Researcher: The target is a plasmid mobilization protein from Bilophila wadsworthia.

Target sequence: METPRRKLQPIKVYCSVEERRLIERQAETAGVSASEYLRSVGLNFPVKSRVDQQAVKEMLKTRADMARAGGLLKIILKNDERLIGYTGEQIKKKTVEMLGEIEVNMSKLTYICEQILRNSI

Starting binder: MSKKEKKKLKLILKKMALENMEFVEEIKDYAEEVVEKLYKSGDGDEFTKEYIEELKKARKEYKKRVKEYKKKVKKAKKKL

Predicted complex (target, then binder):
Amino acid sequence: METPRRKLQPIKVYCSVEERRLIERQAETAGVSASEYLRSVGLNFPVKSRVDQQAVKEMLKTRADMARAGGLLKIILKNDERLIGYTGEQIKKKTVEMLGEIEVNMSKLTYICEQILRNSI
Amino acid sequence: MSKKEKKKLKLILKKMALENMEFVEEIKDYAEEVVEKLYKSGDGDEFTKEYIEELKKARKEYKKRVKEYKKKVKKAKKKL
């Protein structure tokens, strides 16, 4: 048998006096406790993200553009017979540094967008 | 969270998106500069003249996207 929910650690919901009153009234209208109401809404109606959806869409497009630009930079490094002399060494160093920055930023964008989209859908 | 705090959070996210777009713009500028230096007039197998022109067109289109998004950020900032 599973442990009764009242014996498990609860989730704290900090409310103003008016917010508490409104939540309790909505639960009463639904014929359930405030705890059951909040659990049901949380499980069945995920909160839509209040994050700017246009910004998320632009970040996803930007990640795709970073991937394409990274591919271009990798092709440049692969043809190293043109990367000779002092100028060639400087280009090689800068290109490697940019590839590192691209990989870090793509990972950050992926993580952020996944967190936002998971919580908004 | 107050209505003003929600608007401030949305502005922060728009600024983050813009910063990443500006980074892509920097990458595209750099890549085009390097390709021009190393593959003049499309003299490499993978950097044909046609492909270099495609890169230039894509960069110009991206600069327009960045410019338009900057306007959106500026407009959102004024609403605070």
């Amino acid at each position: 048998m599973e442990t009764p929910r009242r014996k498990l650690q609860p989730i704290k919901v900090y409310c103003s006096v008016e917010e508490r009153r409104l939540i309790e009234r909505q639960a009463e209208t639904a014929g359930v406790s405030a705890s059951e109401y909040l659990r049901s809404v949380g499980l069945n109606f995920p909160v839509k993200s209040r994050v700017d959806q246009q910004a998320v869409k632009e970040m996803l497009k930007t990640r795709a553009d970073m991937a394409r630009a990274g591919g271009l930079l990798k092709i440049i490094l692969k043809n190293d017979e043109r990367l000779i002399g002092y100028t060639g060494e400087q280009i090689k160093k800068k290109t490697v540094e940019m590839l590192g920055e691209i990989e870090v930023n793509m990972s950050k964008l992926t993580y952020i967008c996944e967190q936002i989209l998971r919580n908004s859908i | 969270m107050s209505k003003k705090e929600k608007k401030k959070l949305k502005l922060i996210l728009k600024k983050m998106a813009l910063e990443n777009m500006e980074f892509v713009e920097e990458i595209k500028d750099y890549a085009e500069e390097v390709v021009e230096k190393l593959y003049k007039s499309g003299d490499g197998d993978e950097f044909t003249k046609e492909y270099i022109e495609e890169l230039k067109k894509a960069r110009k289109e991206y600069k327009k996207r960045v410019k338009e998004y900057k306007k959106k950020v500026k407009k959102a900032k004024k609403k605070l």

All structures and binding effects here come from computed predictions, not laboratory tests.

Imagine the binder with A31I and E46I. Its Ala31, in the first helix, touches target Leu72, and its loop residue Glu46 touches target Ile75. How would affinity compare?

Modeller: Predicted affinity is higher, so this candidate becomes the reference. Ile31 reaches target Ala69, Leu72 and Leu73, while Ile46 stays against Ile75. Both probably suit this greasy surface, though neither can take sole credit.

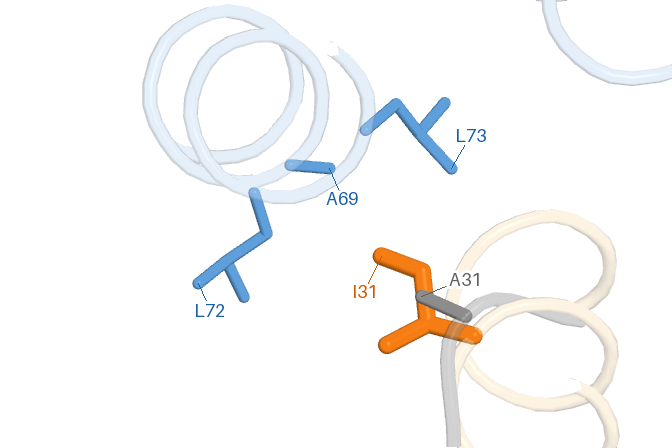
A31I beside target Ala69, Leu72 and Leu73, with the old side chain gray, the new orange and the target blue. Here and below, any dashes link polar atoms that lie close in one sampled model; the text counts only contacts that most of the models share.

Researcher: Is binding worse or better with K10N, V35P and F47M? In the first helix, Lys10 touches target Val51 and Asp52, and Val35 has no steady partner. Loop residue Phe47 meets target Leu72 and Ile76.

Modeller: Much worse, as modelled. The binder sits differently, with Asn10 hydrogen-bonding to the backbone of target Ile121. Proline may disrupt the helix, and methionine may fit less snugly than the ring.

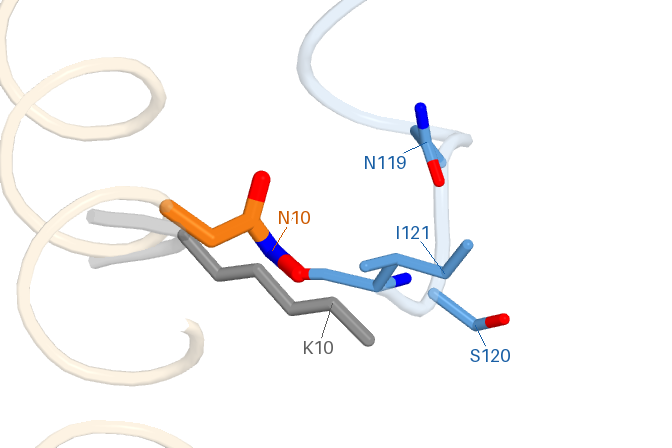
K10N near target Asn119, Ser120 and Ile121, with the old binder overlaid on the new pose.

Researcher: Does N20S with Y39L outperform the reference? First-helix Asn20 touches target Met66 and Leu109, and loop residue Tyr39 touches target Arg82.

Modeller: No, it is predicted to underperform. Ser20 keeps only Leu109, Leu39 has no steady contact, and binder Leu38 and Asp43 lose backbone hydrogen bonds to Arg82. The smaller side chains probably loosen both sites.

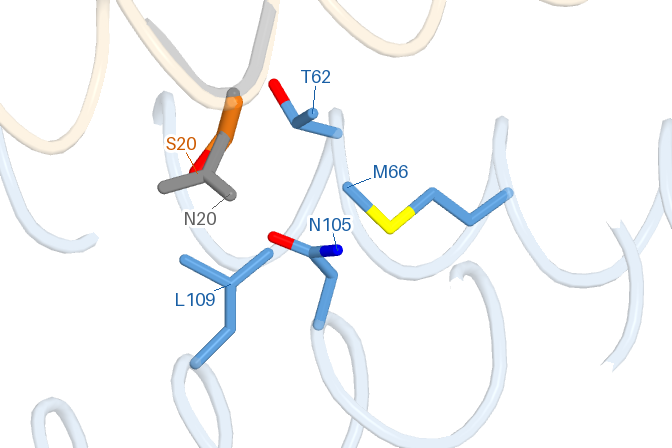
N20S near target Met66, Asn105 and Leu109.

Researcher: How would M16N, I46S and Y62F compare? First-helix Met16 touches target Ile112, Ile46 touches target Ile75, and second-helix Tyr62 grazes target Thr62 and Asp65.

Modeller: Expected affinity is lower. Asn16 meets target Met59 instead, Ser46 leaves Ile75, and Phe62 only brushes Asp65. Small polar residues likely cover the hydrophobic spots poorly.

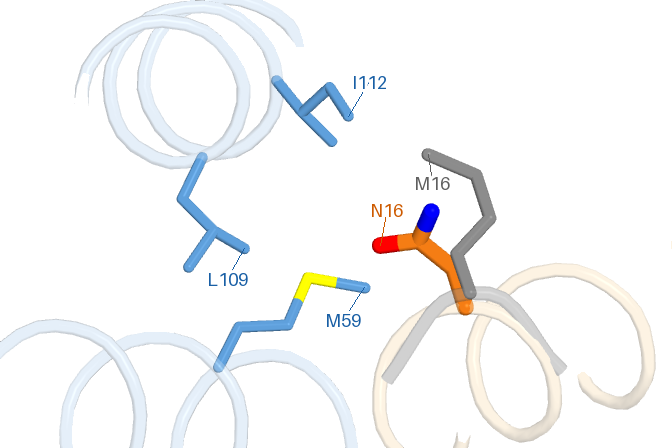
M16N near target Met59, Leu109 and Ile112.

Researcher: Worse or better with K37L and Y39F? Lys37, late in the first helix, skims target Ile91, while Tyr39 rests on target Arg82.

Modeller: Far worse in the prediction. The binder shifts, neither new residue holds a contact, and its Leu38 loses Arg82. The tyrosine hydroxyl may help position the loop, but it isn't tested alone.

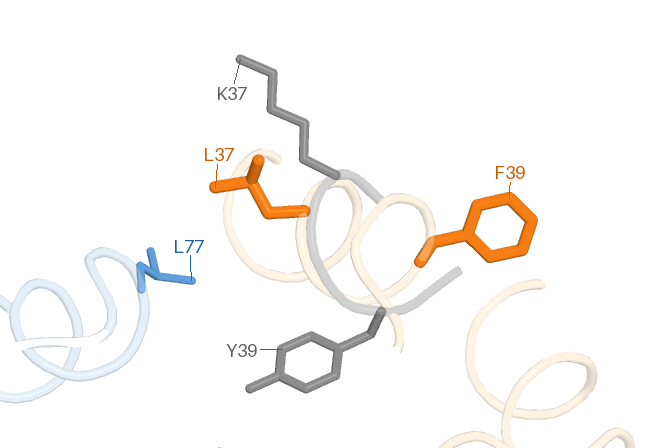
Y39F and K37L near target Leu77, with the old binder overlaid on the new pose.

Researcher: Does E26S with F47Y beat the reference? First-helix Glu26 grazes target Met98, and Phe47 lies against target Leu72 and Ile76.

Modeller: No, predicted binding falls sharply. Ser26 still grazes Met98, but Tyr47 loses Leu72 and hardly reaches Ile76. A hydroxyl may be unwelcome on that nonpolar patch.

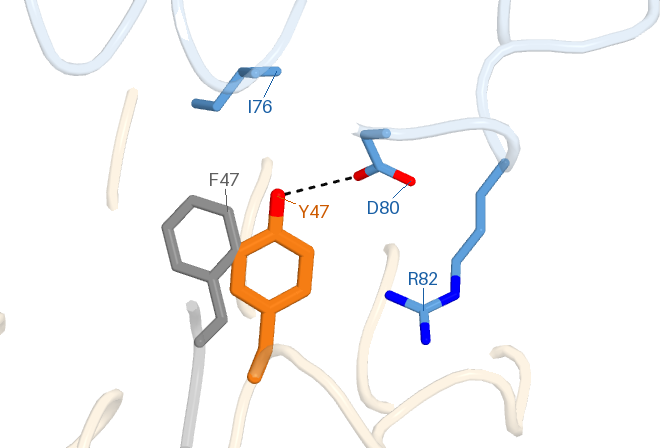
F47Y near target Ile76, Asp80 and Arg82, with the old binder overlaid on the new pose.

Researcher: Imagine I31M, V35A and R65L. Ile31 covers target Ala69, Leu72 and Leu73, and Val35 has no partner. Second-helix Arg65 forms salt bridges with target Glu58 and Asp65.

Modeller: Computed affinity is lower. The binder relocates, putting Met31 against target Leu99, Ile102, Glu103 and Met106. Leucine cannot make salt bridges, which plausibly removes an anchor.

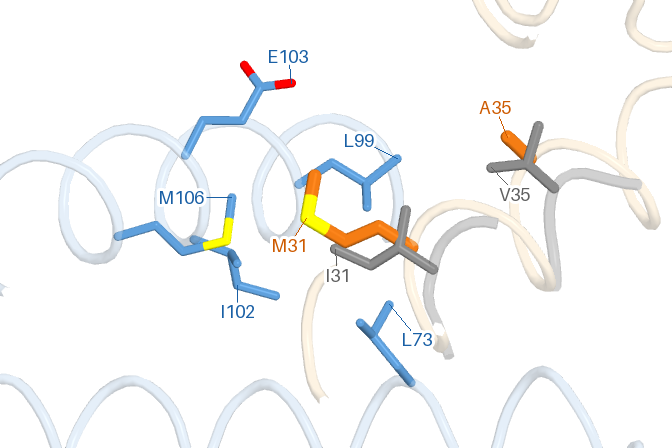
I31M and V35A near target Leu99, Ile102 and Met106, with the old binder overlaid on the new pose.

Researcher: Worse or better with N20I and I27V? Asn20 touches target Met66 and Leu109, and first-helix Ile27 touches target Met98 and Ile102.

Modeller: Predicted to be much worse. In a different pose, Ile20 meets target Met59, Leu109 and Cys113, and Val27 meets Met66 and Met106. A branched, greasy residue at 20 may favor another alignment.

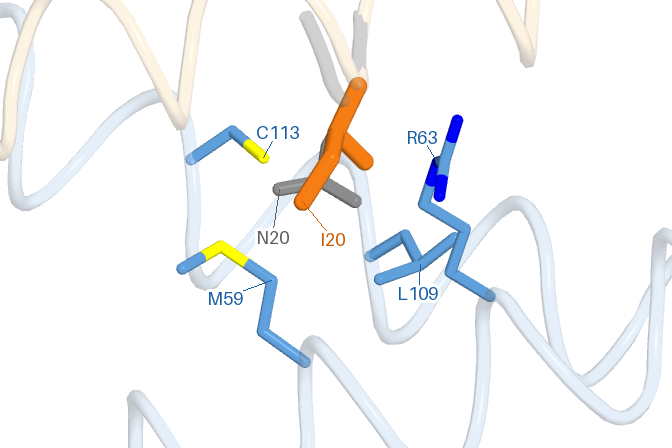
N20I near target Met59, Leu109 and Cys113, with the old binder overlaid on the new pose.

Researcher: Does F23M with Y62K outperform the reference? First-helix Phe23 sits among target Met66, Glu101, Ile102 and Asn105, while Tyr62 scarcely meets target Thr62 and Asp65.

Modeller: No, it is predicted to fare far worse, and the binder cannot be placed reliably. Losing the broad ring at 23 is a plausible cause, but there are no dependable contacts to check.

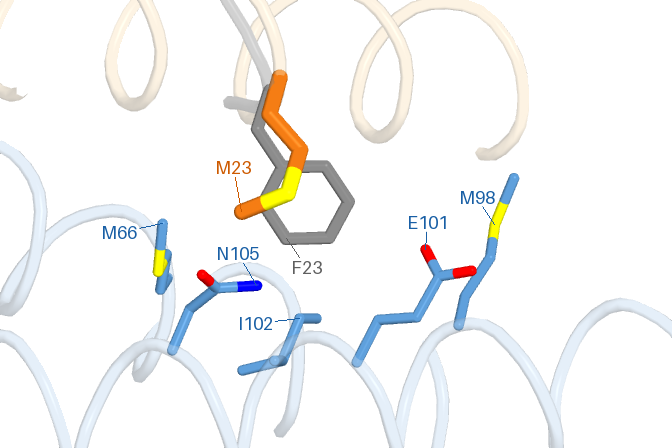
F23M with target Met66, Glu101, Ile102 and Asn105.

Researcher: How would Y30F, Y51R and Y62R compare? First-helix Tyr30 touches target Leu73, Lys94, Thr95 and Met98, hydrogen-bonding to Thr95 and the Ile91 backbone. In the second helix, Tyr51 touches target Leu72, and Tyr62 is marginal.

Modeller: Expected affinity is far lower, again without a trustworthy placement. Phenylalanine lacks the bonding hydroxyl and arginine is a poor partner for leucine, so either could contribute.

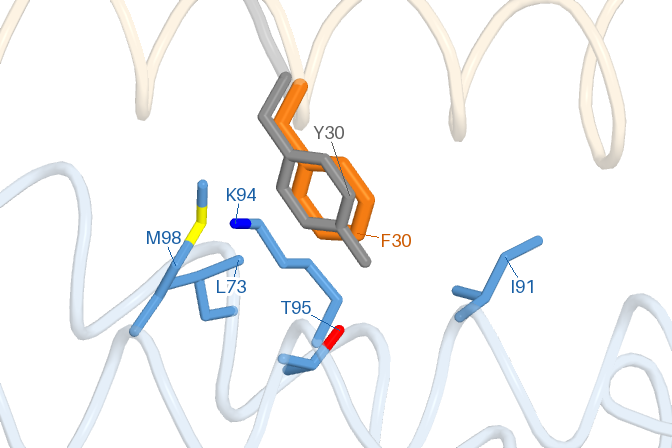
Y30F with target Leu73, Ile91, Thr95 and Met98.

Researcher: Worse or better with F23M and I31G? These replace the ring beside target Met66 and Ile102, and the isoleucine over target Ala69, Leu72 and Leu73.

Modeller: Much worse, by prediction. The binder repositions, Met23 meets target Arg63, Met66 and Ala67, and Gly31 makes only glancing contact. Glycine probably both leaves a gap and weakens the helix.

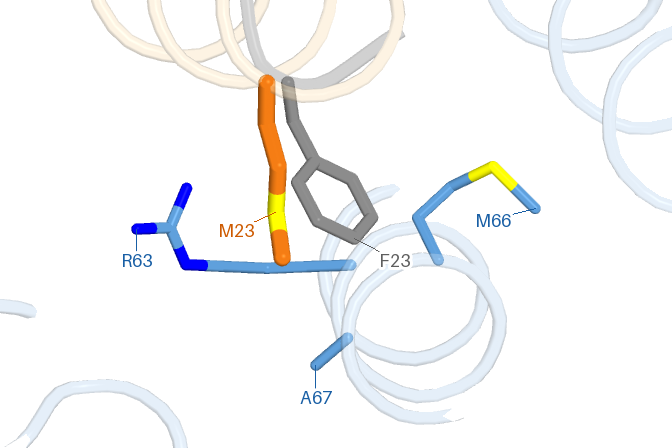
F23M near target Arg63, Met66 and Ala67, with the old binder overlaid on the new pose.

Researcher: Does F47I with K72L beat the reference? Phe47 contacts target Leu72 and Ile76, and second-helix Lys72 brushes target Gln54.

Modeller: No, modelled binding is weaker. The pose changes and neither new residue has a steady partner. Methionine, tyrosine and isoleucine at 47 all accompany losses, suggesting phenylalanine's shape matters as well as its greasiness.

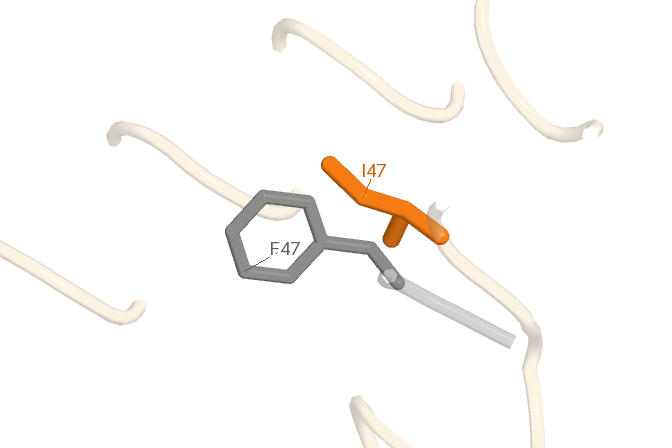
F47I with no target residue close enough to draw, and the old binder overlaid on the new pose.

Researcher: Imagine K6D, N20Q and I27V. Lys6, early in the first helix, has no steady partner. Asn20 touches target Met66 and Leu109, and Ile27 target Met98 and Ile102.

Modeller: Predicted affinity is higher, making this the reference. Gln20 adds target Asn105, Val27 keeps both partners, and Asp6 brushes target Arg50. Glutamine's longer polar arm may suit this mixed surface. Valine evidently fits at 27, which points to N20I in the earlier loss.

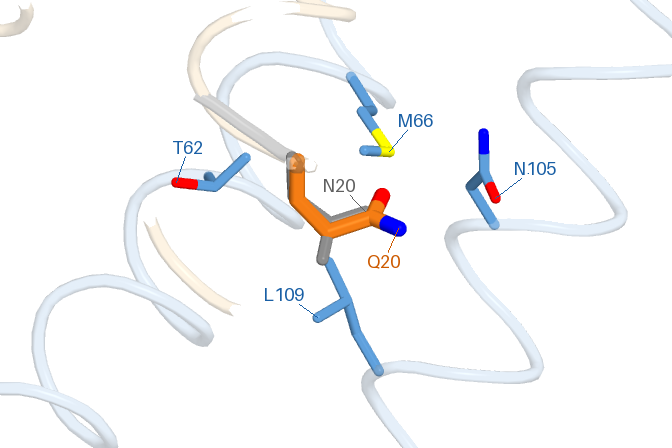
N20Q near target Met66, Asn105 and Leu109.

Researcher: Worse or better with L55V, R65K and K72I, all in the second helix? Leu55 grazes target Leu72, Arg65 pairs with target Glu58 and Asp65, and Lys72 has no steady contact.

Modeller: Worse, as computed. The binder docks differently, with Lys65 pairing with target Glu114, Ile72 skimming Leu117, and Val55 unengaged. Arginine's broad charged tip may span two acids better than lysine can.

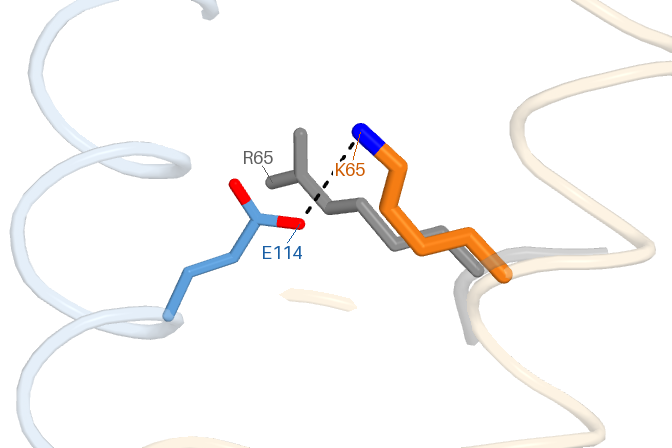
R65K near target Glu114, with the old binder overlaid on the new pose.

Researcher: Does L13G with Y69T outperform the reference? First-helix Leu13 touches target Met59 and Ile116, and second-helix Tyr69 touches target Glu58.

Modeller: No, predicted binding drops steeply. Gly13 just skims target Ala55 and Met59, Thr69 loses contact, and binder Lys10 and Lys14 release target Asp52. Removing bulk likely loosens this whole end.

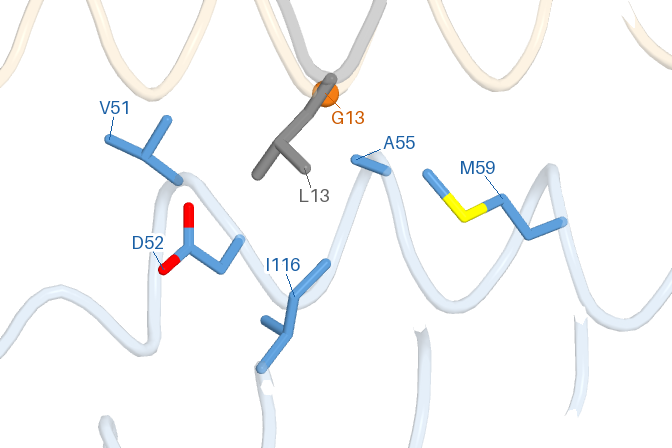
L13G near target Ala55, Met59 and Ile116.

Researcher: How would Q20H and L38E compare? Gln20 touches target Met66, Asn105 and Leu109. Leu38, ending the first helix, touches target Arg82 and Leu83, and hydrogen-bonds to Arg82 through backbone.

Modeller: Expected affinity is much lower. His20 keeps those partners and gains a hydrogen bond to Asn105, but the binder shifts, and its Glu38 and Tyr39 lose Arg82. That suggests the charge at 38 is the problem, even beside an arginine.

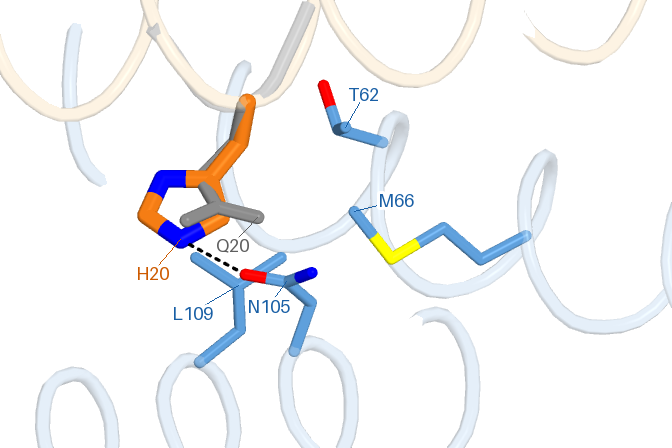
Q20H near target Met66, Asn105 and Leu109.

Researcher: Worse or better with L9K and M16F? In the first helix, Leu9 has no steady partner and Met16 touches target Ile112.

Modeller: Better in the prediction, so this becomes the reference. Phe16 spans target Met59, Leu109 and Ile112, and binder Leu13 gains target Ala55. The ring probably fills this hydrophobic patch more fully, though Lys9, still without contacts, could help indirectly.

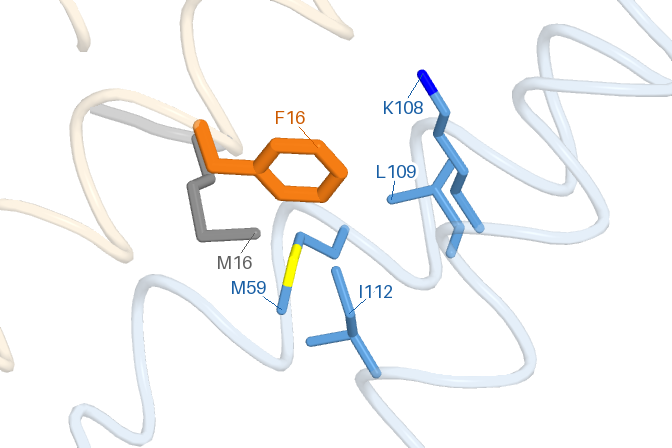
M16F near target Met59, Leu109 and Ile112.

Researcher: Do D6K, K10R and Y30F beat the reference? Asp6 brushes target Arg50, Lys10 touches target Arg50 and Asp52, and Tyr30 hydrogen-bonds to target Ile91 and Thr95.

Modeller: No, they are predicted to do far worse. Phe30 stays in place without either bond, and Lys6 has no partner. Arg10 bonds to target Ser49 and Asp52, but binder Lys14 loses its Asp52 salt bridge. The missing hydroxyl is a likely contributor.

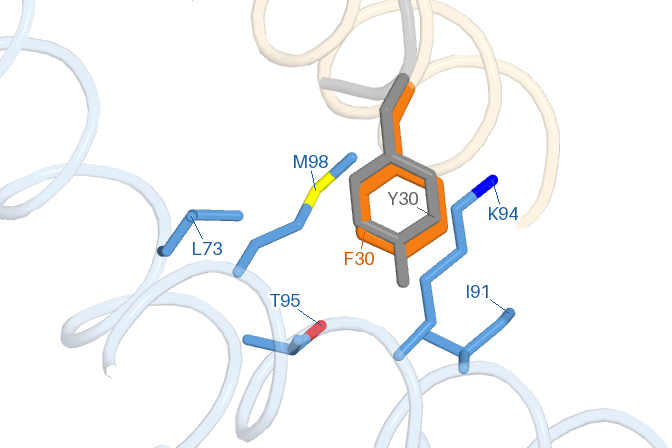
Y30F near target Ile91, Lys94, Thr95 and Met98.

Researcher: Imagine E26A, Y30W and I31V. Glu26 touches target Met98, Tyr30 has its hydrogen bonds and touches target Leu73, and Ile31 covers target Ala69, Leu72 and Leu73.

Modeller: Modelled affinity is lower. Trp30 keeps the Thr95 bond but loses Leu73 and the Ile91 backbone bond. Val31 retains only Leu73, and Ala26 hardly reaches Met98. Each seems to fit less completely.

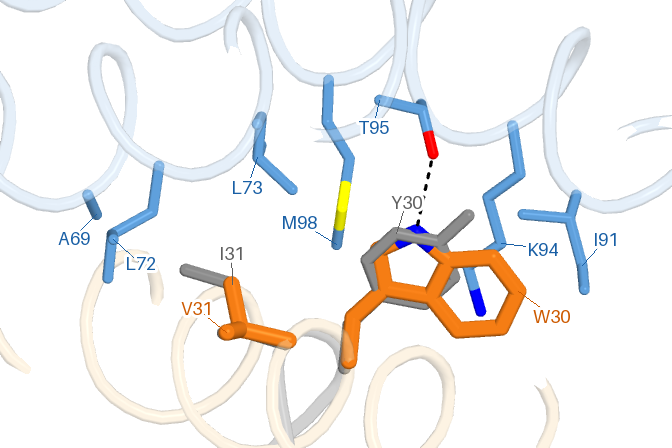
Y30W and I31V near target Leu73, Ile91, Thr95 and Met98.

Researcher: Which candidate is best overall, and what does this target want?

Modeller: The best carries K6D, L9K, M16F, N20Q, I27V, A31I and E46I. It is predicted to bind far better than the start, with a confidently modelled interface.

Final binder: MSKKEDKKKKLILKKFALEQMEFVEEVKDYIEEVVEKLYKSGDGDIFTKEYIEELKKARKEYKKRVKEYKKKVKKAKKKL

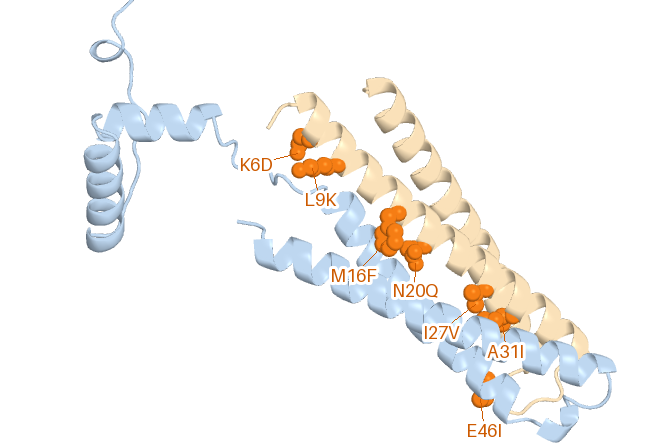
The final complex, with the target pale blue, the binder pale orange and changed side chains as orange spheres.

The predictions favor a hydrophobic stripe along the binder's first helix: Leu13 and Phe16 by target Met59, Phe23 and Val27 by target Ile102, and Ile31 over target Leu72 and Leu73. Within it, they favor a long polar glutamine at 20, and tyrosine at 30 for both packing and hydrogen bonds.

Around the loop, binder Leu38, Tyr39 and Asp43 hold target Arg82, while Ile46 and Phe47 cover target Ile75 and Ile76. Salt bridges join binder Lys14 to target Asp52, and binder Arg65 to target Glu58 and Asp65.

The predictions discourage glycine or proline in the first helix, small polar residues on greasy patches, an acid at 38, and replacing Phe23, Tyr30, Tyr39, Phe47 or Arg65, even with close relatives. Because replacements always come in groups, these individual preferences remain inferences.